The target is an ImmA/IrrE family metallo-endopeptidase from Lysinibacillus.

Target sequence: MNCTTHTEDFVKDLYLKIGIYQPQQLNYRTIANALGIRVFPAPYDGPSQALFAKNIPFIFLGRHLTPQQTWQDFCHELNHILQHTGNQSYMRSTWIDYQEKKANTFMYHACIPTFMLDELIVNDSSLTINELQLIFNVEYEFAEKRLTQYFNNKNMPKWNSTFL

Starting binder sequence: MTKEEIKKELLKQLEKEDLGKIFYALYRLIVKGSDELGPIKAKKLLEELFSALFEYTEVPPDFPDPENVSKEDKKKIKEKLEKKIDEFFEKN

In silico complex, binder last:
Amino acid sequence: MNCTTHTEDFVKDLYLKIGIYQPQQLNYRTIANALGIRVFPAPYDGPSQALFAKNIPFIFLGRHLTPQQTWQDFCHELNHILQHTGNQSYMRSTWIDYQEKKANTFMYHACIPTFMLDELIVNDSSLTINELQLIFNVEYEFAEKRLTQYFNNKNMPKWNSTFL
Amino acid sequence: MTKEEIKKELLKQLEKEDLGKIFYALYRLIVKGSDELGPIKAKKLLEELFSALFEYTEVPPDFPDPENVSKEDKKKIKEKLEKKIDEFFEKN
Repeated sequence: MNCTTHTEDFVKDLYLKIGIYQPQQLNYRTIANALGIRVFPAPYDGPSQALFAKNIPFIFLGRHLTPQQTWQDFCHELNHILQHTGNQSYMRSTWIDYQEKKANTFMYHACIPTFMLDELIVNDSSLTINELQLIFNVEYEFAEKRLTQYFNNKNMPKWNSTFL
Repeated sequence: MTKEEIKKELLKQLEKEDLGKIFYALYRLIVKGSDELGPIKAKKLLEELFSALFEYTEVPPDFPDPENVSKEDKKKIKEKLEKKIDEFFEKN
């Protein structure tokens, strides 16, 4: 029996709604267009950032990023757009830390979705981290961390329900 | 930098910069001062300034000054941005 997390289900539902089923369709401009997000370069020395102007979402992407870092940053900032909750001006620093942890978790799953990994691993049990880098356009350590998370999540649900 | 120093520098950049670059100049300074202002408040200031600029120009940031925007319209835009900066620092 497969158990998926809330983040995994959210990412799958998001991508299927906008017509993304396969890794080669993962393109930040296509996703931004489908979601009504406007994307611009950040200032020369500025970080990537998500902003709202007159209820229009904007993502500013750092200028000195590799294509892989750009894709990872887009997915991180995308979570800030999608998880935008009303009045944030009164939020405490612990809430800010929590939101950044959510954005990082989302980033790994949006860059490398579980339902796409499931299909790849079923079809090729010898898939390497370097091949994941190429397929999903991410950095080596990013792919390595994501794969570790993926296998850890699969192991925990299998042991919990069948032995009790 | 103190909050008063940040405000003074924001107003200096507002007066100094061409319209097409003004958001990025303020963006850079507000991000630099975000620890002092508070990260949430700094982001809110950026959003208020960008919304005000976007209302008048509808031109995305990172464009050169548009040649067909009058000197009077540029002045009105800068005055509105100045008002937003003043209001922010009065509240915070």

All structures and binding outcomes described here are computational predictions, and none has been tested by experiment.

## Variant 1: positions 28, 50 and 51

The binder receives tyrosine in place of Arg28, glycine in place of Phe50 and methionine in place of Ser51. In the starting design, the first parent, Arg28 forms a salt bridge with target Asp45, and Phe50 rests against target Ala53, Phe58 and Phe60. Ser51 touches target Ala53 and hydrogen-bonds to the Lys54 backbone. Predicted binding is far weaker, with no reliably placed complex. Losing the aromatic ring is plausibly costly, but the three effects cannot be separated.

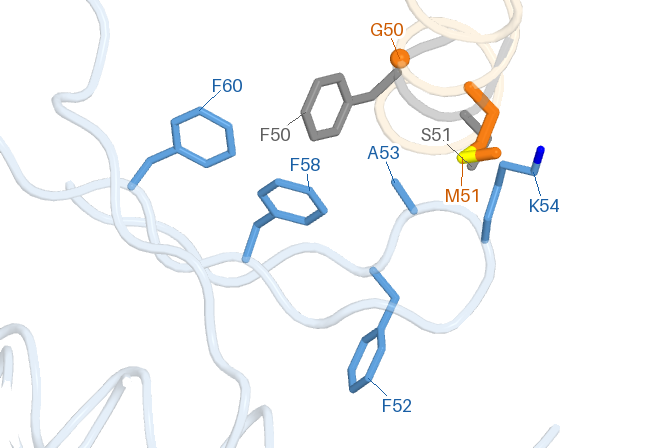
Methionine in place of Ser51 and glycine in place of Phe50, overlaid on the parent's pose near target Ala53, Lys54, Phe58 and Phe60 (old side chains gray, new orange, target blue). Here and below, any dashes link polar atoms that lie close in one sampled model; the discussion ignores those that don't recur across predictions.

## Variant 2: positions 24, 51 and 54

This variant has isoleucine in place of Tyr24, aspartate in place of Ser51 and alanine in place of Phe54. Tyr24 hydrogen-bonds to the target's Pro41 backbone and touches its Pro43 and Phe60; Ser51 bonds to target Lys54, and Phe54 meets target Ile56 and Phe58. By the model, the variant is less likely to bind. Its placement is uncertain, and any of these altered contacts could be responsible.

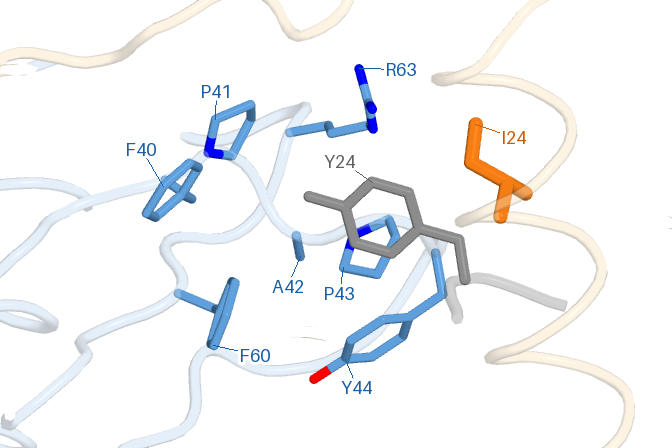
Isoleucine in place of Tyr24, near target Pro41, Pro43 and Phe60.

## Variant 3: position 51

The only mutation is tyrosine in place of Ser51, the helix 3 residue beside target Ala53 and Lys54. Predicted binding becomes much weaker, and no dependable arrangement emerges. Tyrosine keeps a hydroxyl, but its ring is probably too large for a site so near the target backbone.

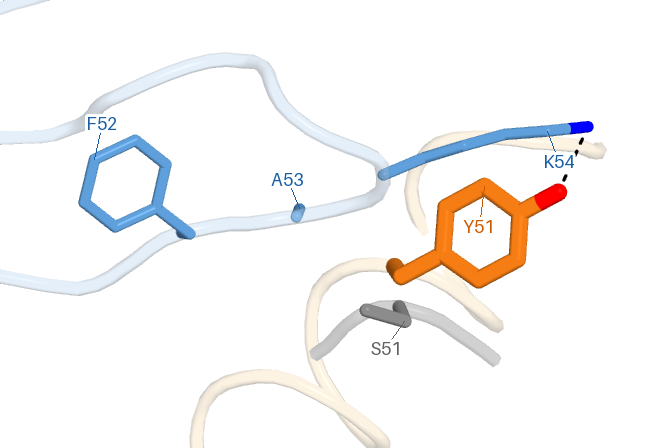
Tyrosine in place of Ser51, beside target Phe52, Ala53 and Lys54.

## Variant 4: positions 24 and 50

Phenylalanine in place of Tyr24 removes the hydroxyl from a residue bonded to target Pro41, while histidine in place of Phe50 changes the ring against target Ala53, Phe58 and Phe60. The model finds binding far less likely and settles on no clear complex. The cause may be the lost hydrogen bond, a polar ring on a hydrophobic surface, or both.

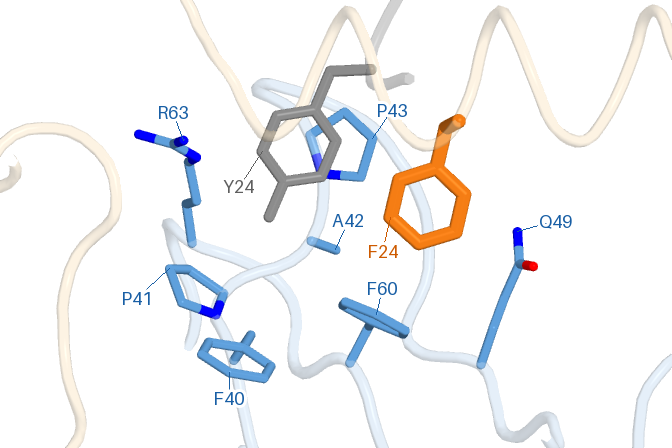
Phenylalanine in place of Tyr24, with target Pro41, Pro43 and Phe60.

## Variant 5: positions 28, 51 and 52

Here the binder carries lysine in place of Arg28, aspartate in place of Ser51 and valine in place of Ala52. Arg28 pairs with target Asp45 and Ser51 with target Lys54, whereas Ala52 has no regular partner. Predicted binding is weaker, and the geometry is unresolved. One possible reason is that charged aspartate cannot donate a hydrogen bond as serine can.

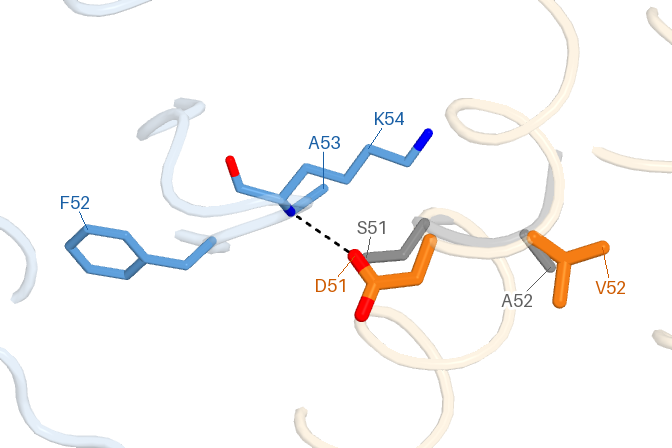
Aspartate in place of Ser51 and valine in place of Ala52, near target Phe52, Ala53 and Lys54.

## Variant 6: positions 54 and 61

Leucine in place of Phe54 alters the helix 3 contact with target Ile56 and Phe58, and glutamate in place of Pro61 changes a loop residue lacking steady contacts. Predicted binding is stronger, and this variant becomes the parent.

Leu54 meets target Lys54 and Phe58, while Glu61 grazes target Phe40. Binder Tyr27 trades target Pro47 and Gln49 for Phe60, binder Phe50 gains target Leu51, and binder Pro60 leaves target Phe40. The smaller leucine may let the helices settle onto the hydrophobic strands, although neither mutation is tested alone.

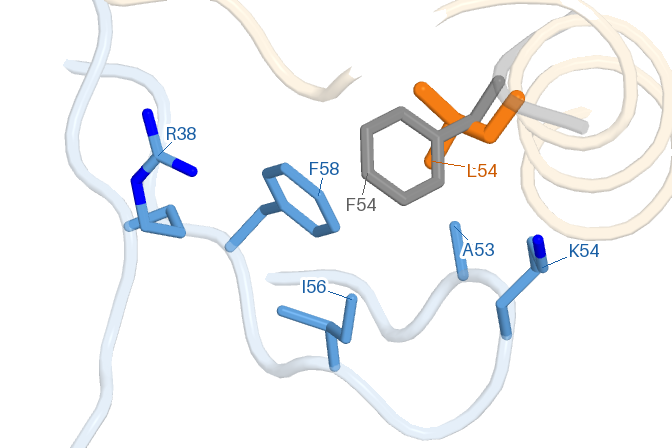
Leucine in place of Phe54, among target Lys54, Ile56 and Phe58.

## Variant 7: position 63

The binder loop takes leucine in place of Phe63, which leans on target Phe60. This variant is less likely to bind, by the model. Leu63 finds no lasting contact and binder Phe50 loses target Leu51, though Tyr27 regains its bond to the target's Pro47 backbone. Leucine may lack the reach of the ring.

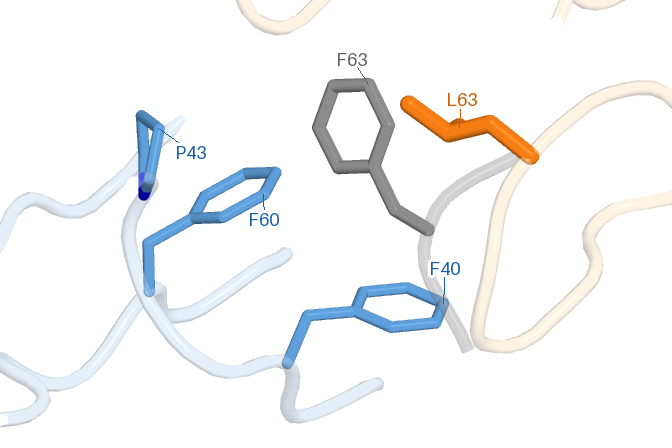
Leucine in place of Phe63, with target Phe40, Pro43 and Phe60.

## Variant 8: positions 44, 46 and 47

Helix 3 receives arginine in place of Lys44, methionine in place of Leu46 and aspartate in place of Glu47. Lys44 has no stable partner, Leu46 touches target Leu51, and Glu47 lies along target Leu51 and Phe52, hydrogen-bonding to the latter's backbone. The result is far weaker predicted binding, without a trustworthy complex. Aspartate may be too short for that bond, though the other mutations could contribute.

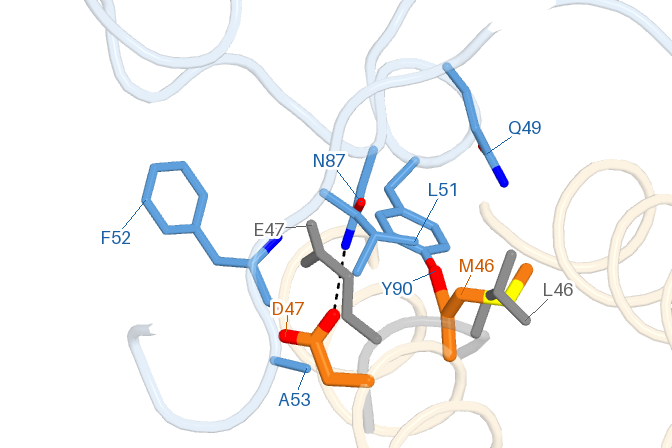
Aspartate in place of Glu47 and methionine in place of Leu46, near target Leu51 and Phe52.

## Variant 9: position 40

Methionine in place of Ile40 changes a helix 3 residue touching target Gln88, Met91 and Ile96. Predicted binding is about the same, so the parent stays. Met40 keeps only the Ile96 contact, suggesting some latitude in how this hydrophobic site is filled.

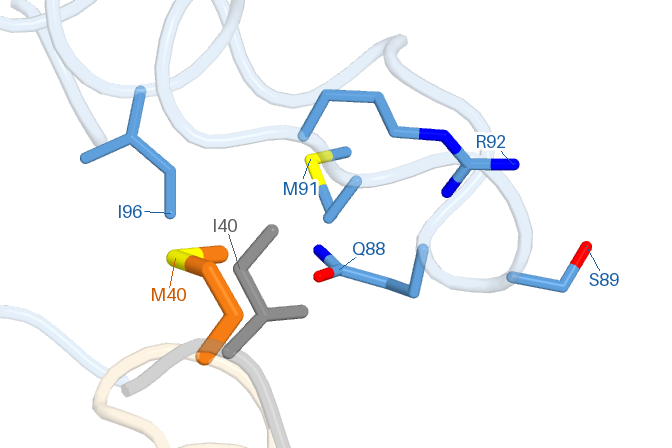
Methionine in place of Ile40, with target Gln88, Met91 and Ile96.

## Variant 10: position 51

This variant puts isoleucine in place of Ser51, which still touches target Ala53 and bonds to the Lys54 backbone. Binding is much less likely, by the model, and the binder has no clear position. Isoleucine adds bulk and cannot make the side-chain hydrogen bond; either could explain the loss.

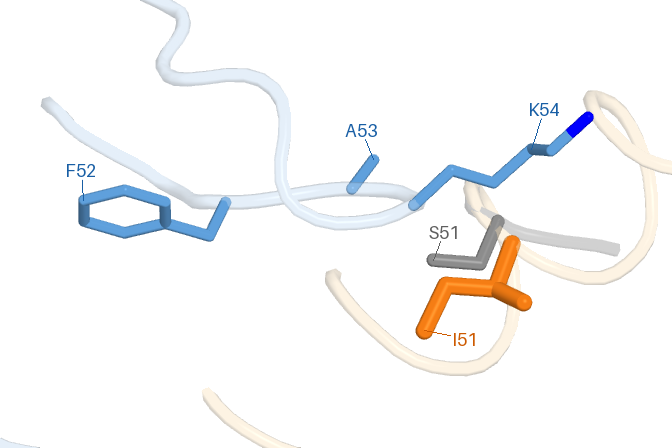
Isoleucine in place of Ser51, overlaid on the parent's pose beside target Ala53 and Lys54.

## Variant 11: positions 24 and 46

The mutations are isoleucine in place of Tyr24, which now touches target Pro43, and valine in place of Leu46, which touches target Leu51. Predicted binding is essentially unchanged, and neither is retained. Ile24 meets target Tyr44, and Val46 makes no steady contact. Binder Tyr27 gains target Ala42, Gln49 and a bond to the Pro47 backbone, perhaps offsetting that loss.

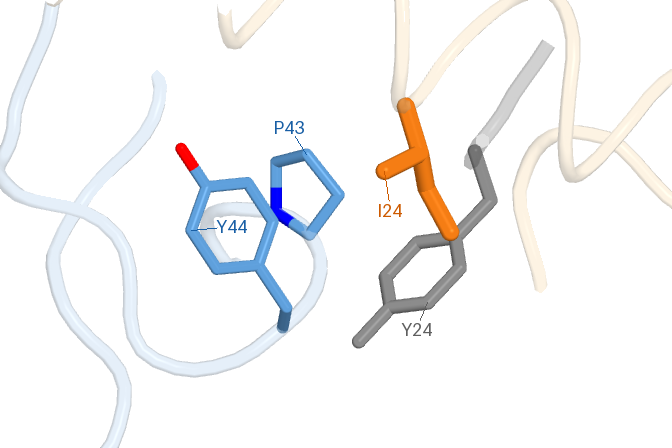
Isoleucine in place of Tyr24, beside target Pro43 and Tyr44.

## Variant 12: positions 43, 51 and 59

The binder has isoleucine in place of Lys43, valine in place of Ser51 and alanine in place of Val59. Lys43 touches target Leu51 and bonds to the Ala50 backbone, Ser51 bonds to target Lys54, and Val59 contacts target Phe58. Predicted binding is far weaker, with no convincing placement. Removing two hydrogen bonds to the target backbone is a likely cause.

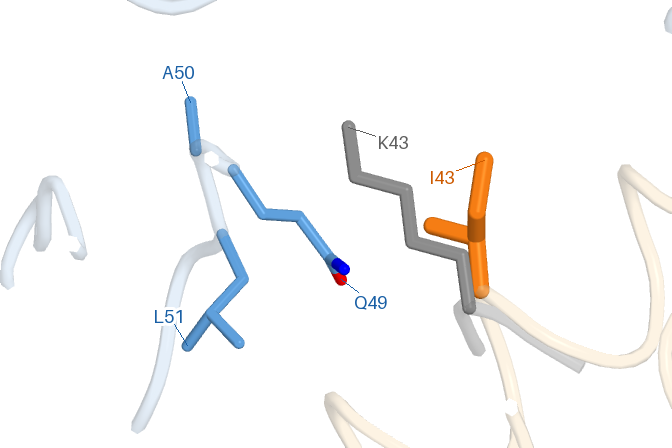
Isoleucine in place of Lys43, overlaid on the parent's pose near target Gln49, Ala50 and Leu51.

## Variant 13: positions 24 and 31

Helix 2 takes valine in place of Tyr24, which rests on target Pro43, and tyrosine in place of Val31, which brushes target Gln49. The model rates this variant less likely to bind. Val24 contacts target Pro43 and Tyr44, and Tyr31 hydrogen-bonds to target Gln49, but binder Ile40 loses target Ile96. The local gains may come at the cost of shifting the binder.

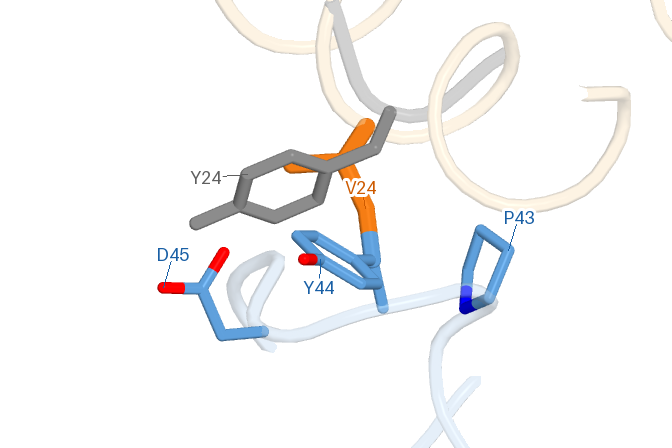
Valine in place of Tyr24 near target Pro43, Tyr44 and Asp45, with the parent overlaid on the variant's pose.

## Variant 14: position 32

Glutamate in place of Lys32 reverses the charge of a helix 2 residue without a regular target contact. The outcome is stronger predicted binding, and the mutation is carried forward. Glu32 only skims target Tyr44, so contacts do not explain the gain; a more suitable surface charge is one possibility.

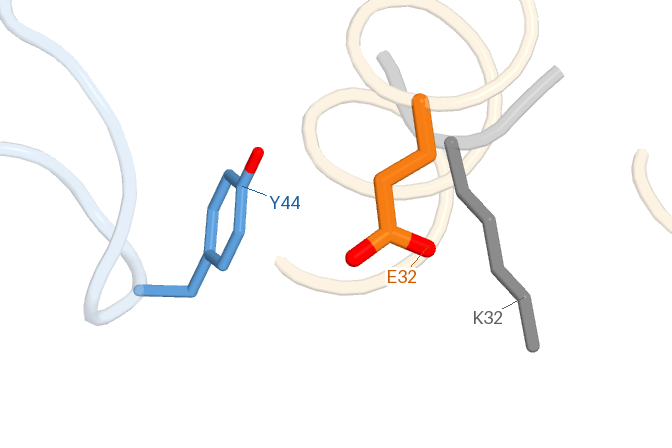
Glutamate in place of Lys32, with target Tyr44.

## Variant 15: position 63

The loop receives lysine in place of Phe63, which has no persistent target contact in this parent. By the model, binding is far less likely, and no reliable complex forms. The contacts offer no explanation, although the ring might support the shape of this parent's loop.

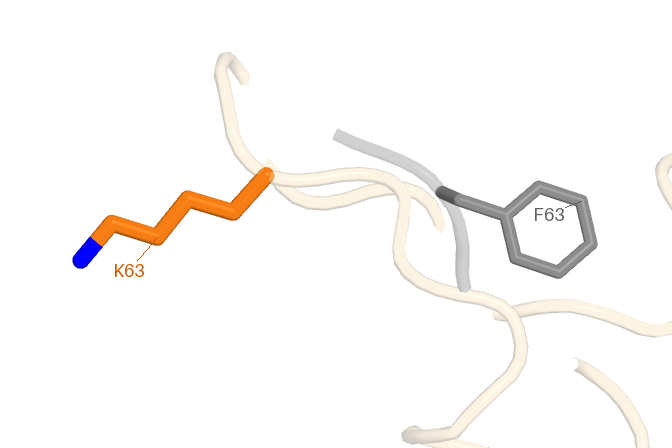
Lysine in place of Phe63, overlaid on the parent's pose.

## Variant 16: positions 47 and 81

Aspartate in place of Glu47 shortens the residue that touches target Leu51 and bonds to the Phe52 backbone. It comes with isoleucine in place of Leu81, a helix 4 residue lacking steady target contacts. Predicted binding is much weaker, and the placement is doubtful. Together with variant 8, this suggests that glutamate's length matters, though neither variant isolates it.

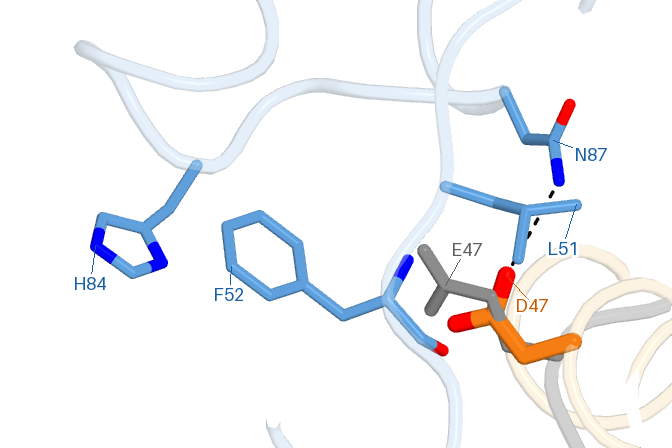
Aspartate in place of Glu47, near target Leu51 and Phe52.

## Variant 17: positions 24, 63 and 64

This variant combines isoleucine in place of Tyr24, lysine in place of Phe63 and isoleucine in place of Pro64. Tyr24 touches target Pro43, while neither loop residue has a consistent partner. Predicted binding is stronger, and all three mutations pass into the parent.

Ile24 keeps the Pro43 contact, Lys63 grazes target Phe40, and Ile64 lies against target Phe60. Since Lys63 alone is strongly unfavorable, its effect appears to depend on context. Ile64 may give the loop a new hydrophobic anchor, but it is not tested separately.

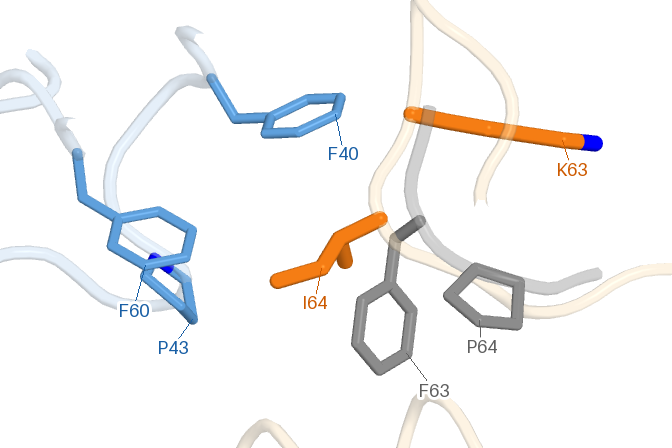
Isoleucine in place of Pro64 and lysine in place of Phe63 near target Phe40 and Phe60, with the parent overlaid on the variant's pose.

## Variant 18: positions 31 and 47

Alanine in place of Val31 trims a side chain touching target Tyr44 and Pro47, and phenylalanine in place of Glu47 changes the partner of target Leu51 and Phe52. The variant is far less likely to bind, by the model, and has no well-defined placement. Phenylalanine cannot reproduce glutamate's bond to the target backbone, and reduced packing at position 31 may add to the loss.

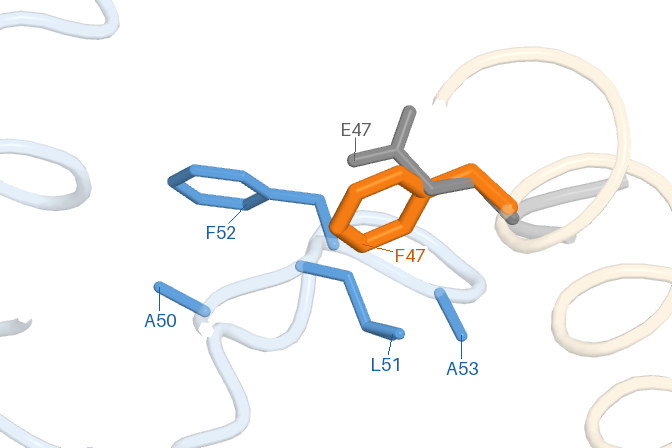
Phenylalanine in place of Glu47, overlaid on the parent's pose beside target Leu51 and Phe52.

## What the predictions favor

Variant 17 is the best design overall, with far stronger predicted binding than the start, from which it differs by Ile24, Glu32, Leu54, Glu61, Lys63 and Ile64.

Final binder sequence: MTKEEIKKELLKQLEKEDLGKIFIALYRLIVEGSDELGPIKAKKLLEELFSALLEYTEVPEDKIDPENVSKEDKKKIKEKLEKKIDEFFEKN

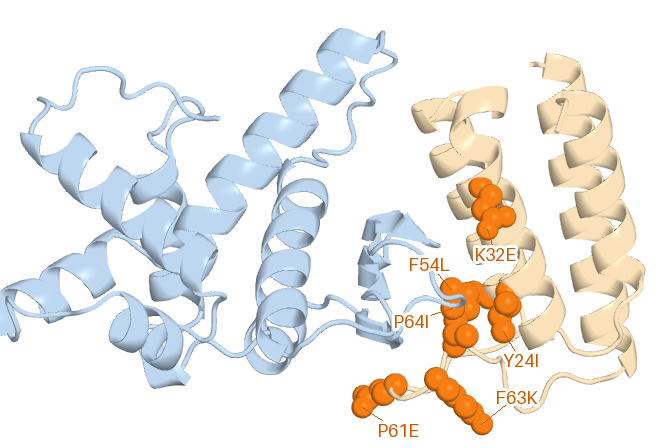
The final complex, with the target pale blue, the binder pale orange and side chains that differ from the start as orange spheres.

The predictions favor a binder whose helix 3 hydrogen-bonds to the target backbone, with Lys43, Glu47 and Ser51 reaching target Ala50, Phe52 and Lys54, respectively. Beside these bonds, hydrophobic Leu46, Phe50 and Leu54 cover target Leu51, Ala53, Phe58 and Phe60. On helix 2, Phe23, Ile24, Tyr27 and Val31 provide aromatic and aliphatic packing against the target's Pro43, Tyr44 and Pro47 loop, and glutamate is preferred to lysine at position 32. The binder loop seems to need a large hydrophobic residue, either Phe63 or Ile64, while positions 24 and 40 tolerate some hydrophobic alternatives.

The clearest change to avoid is a larger residue at binder position 51, where every variant lacking serine has weaker predicted binding. Replacing Lys43, Glu47 or Phe50 also appears unfavorable, although that evidence comes only from combined mutations.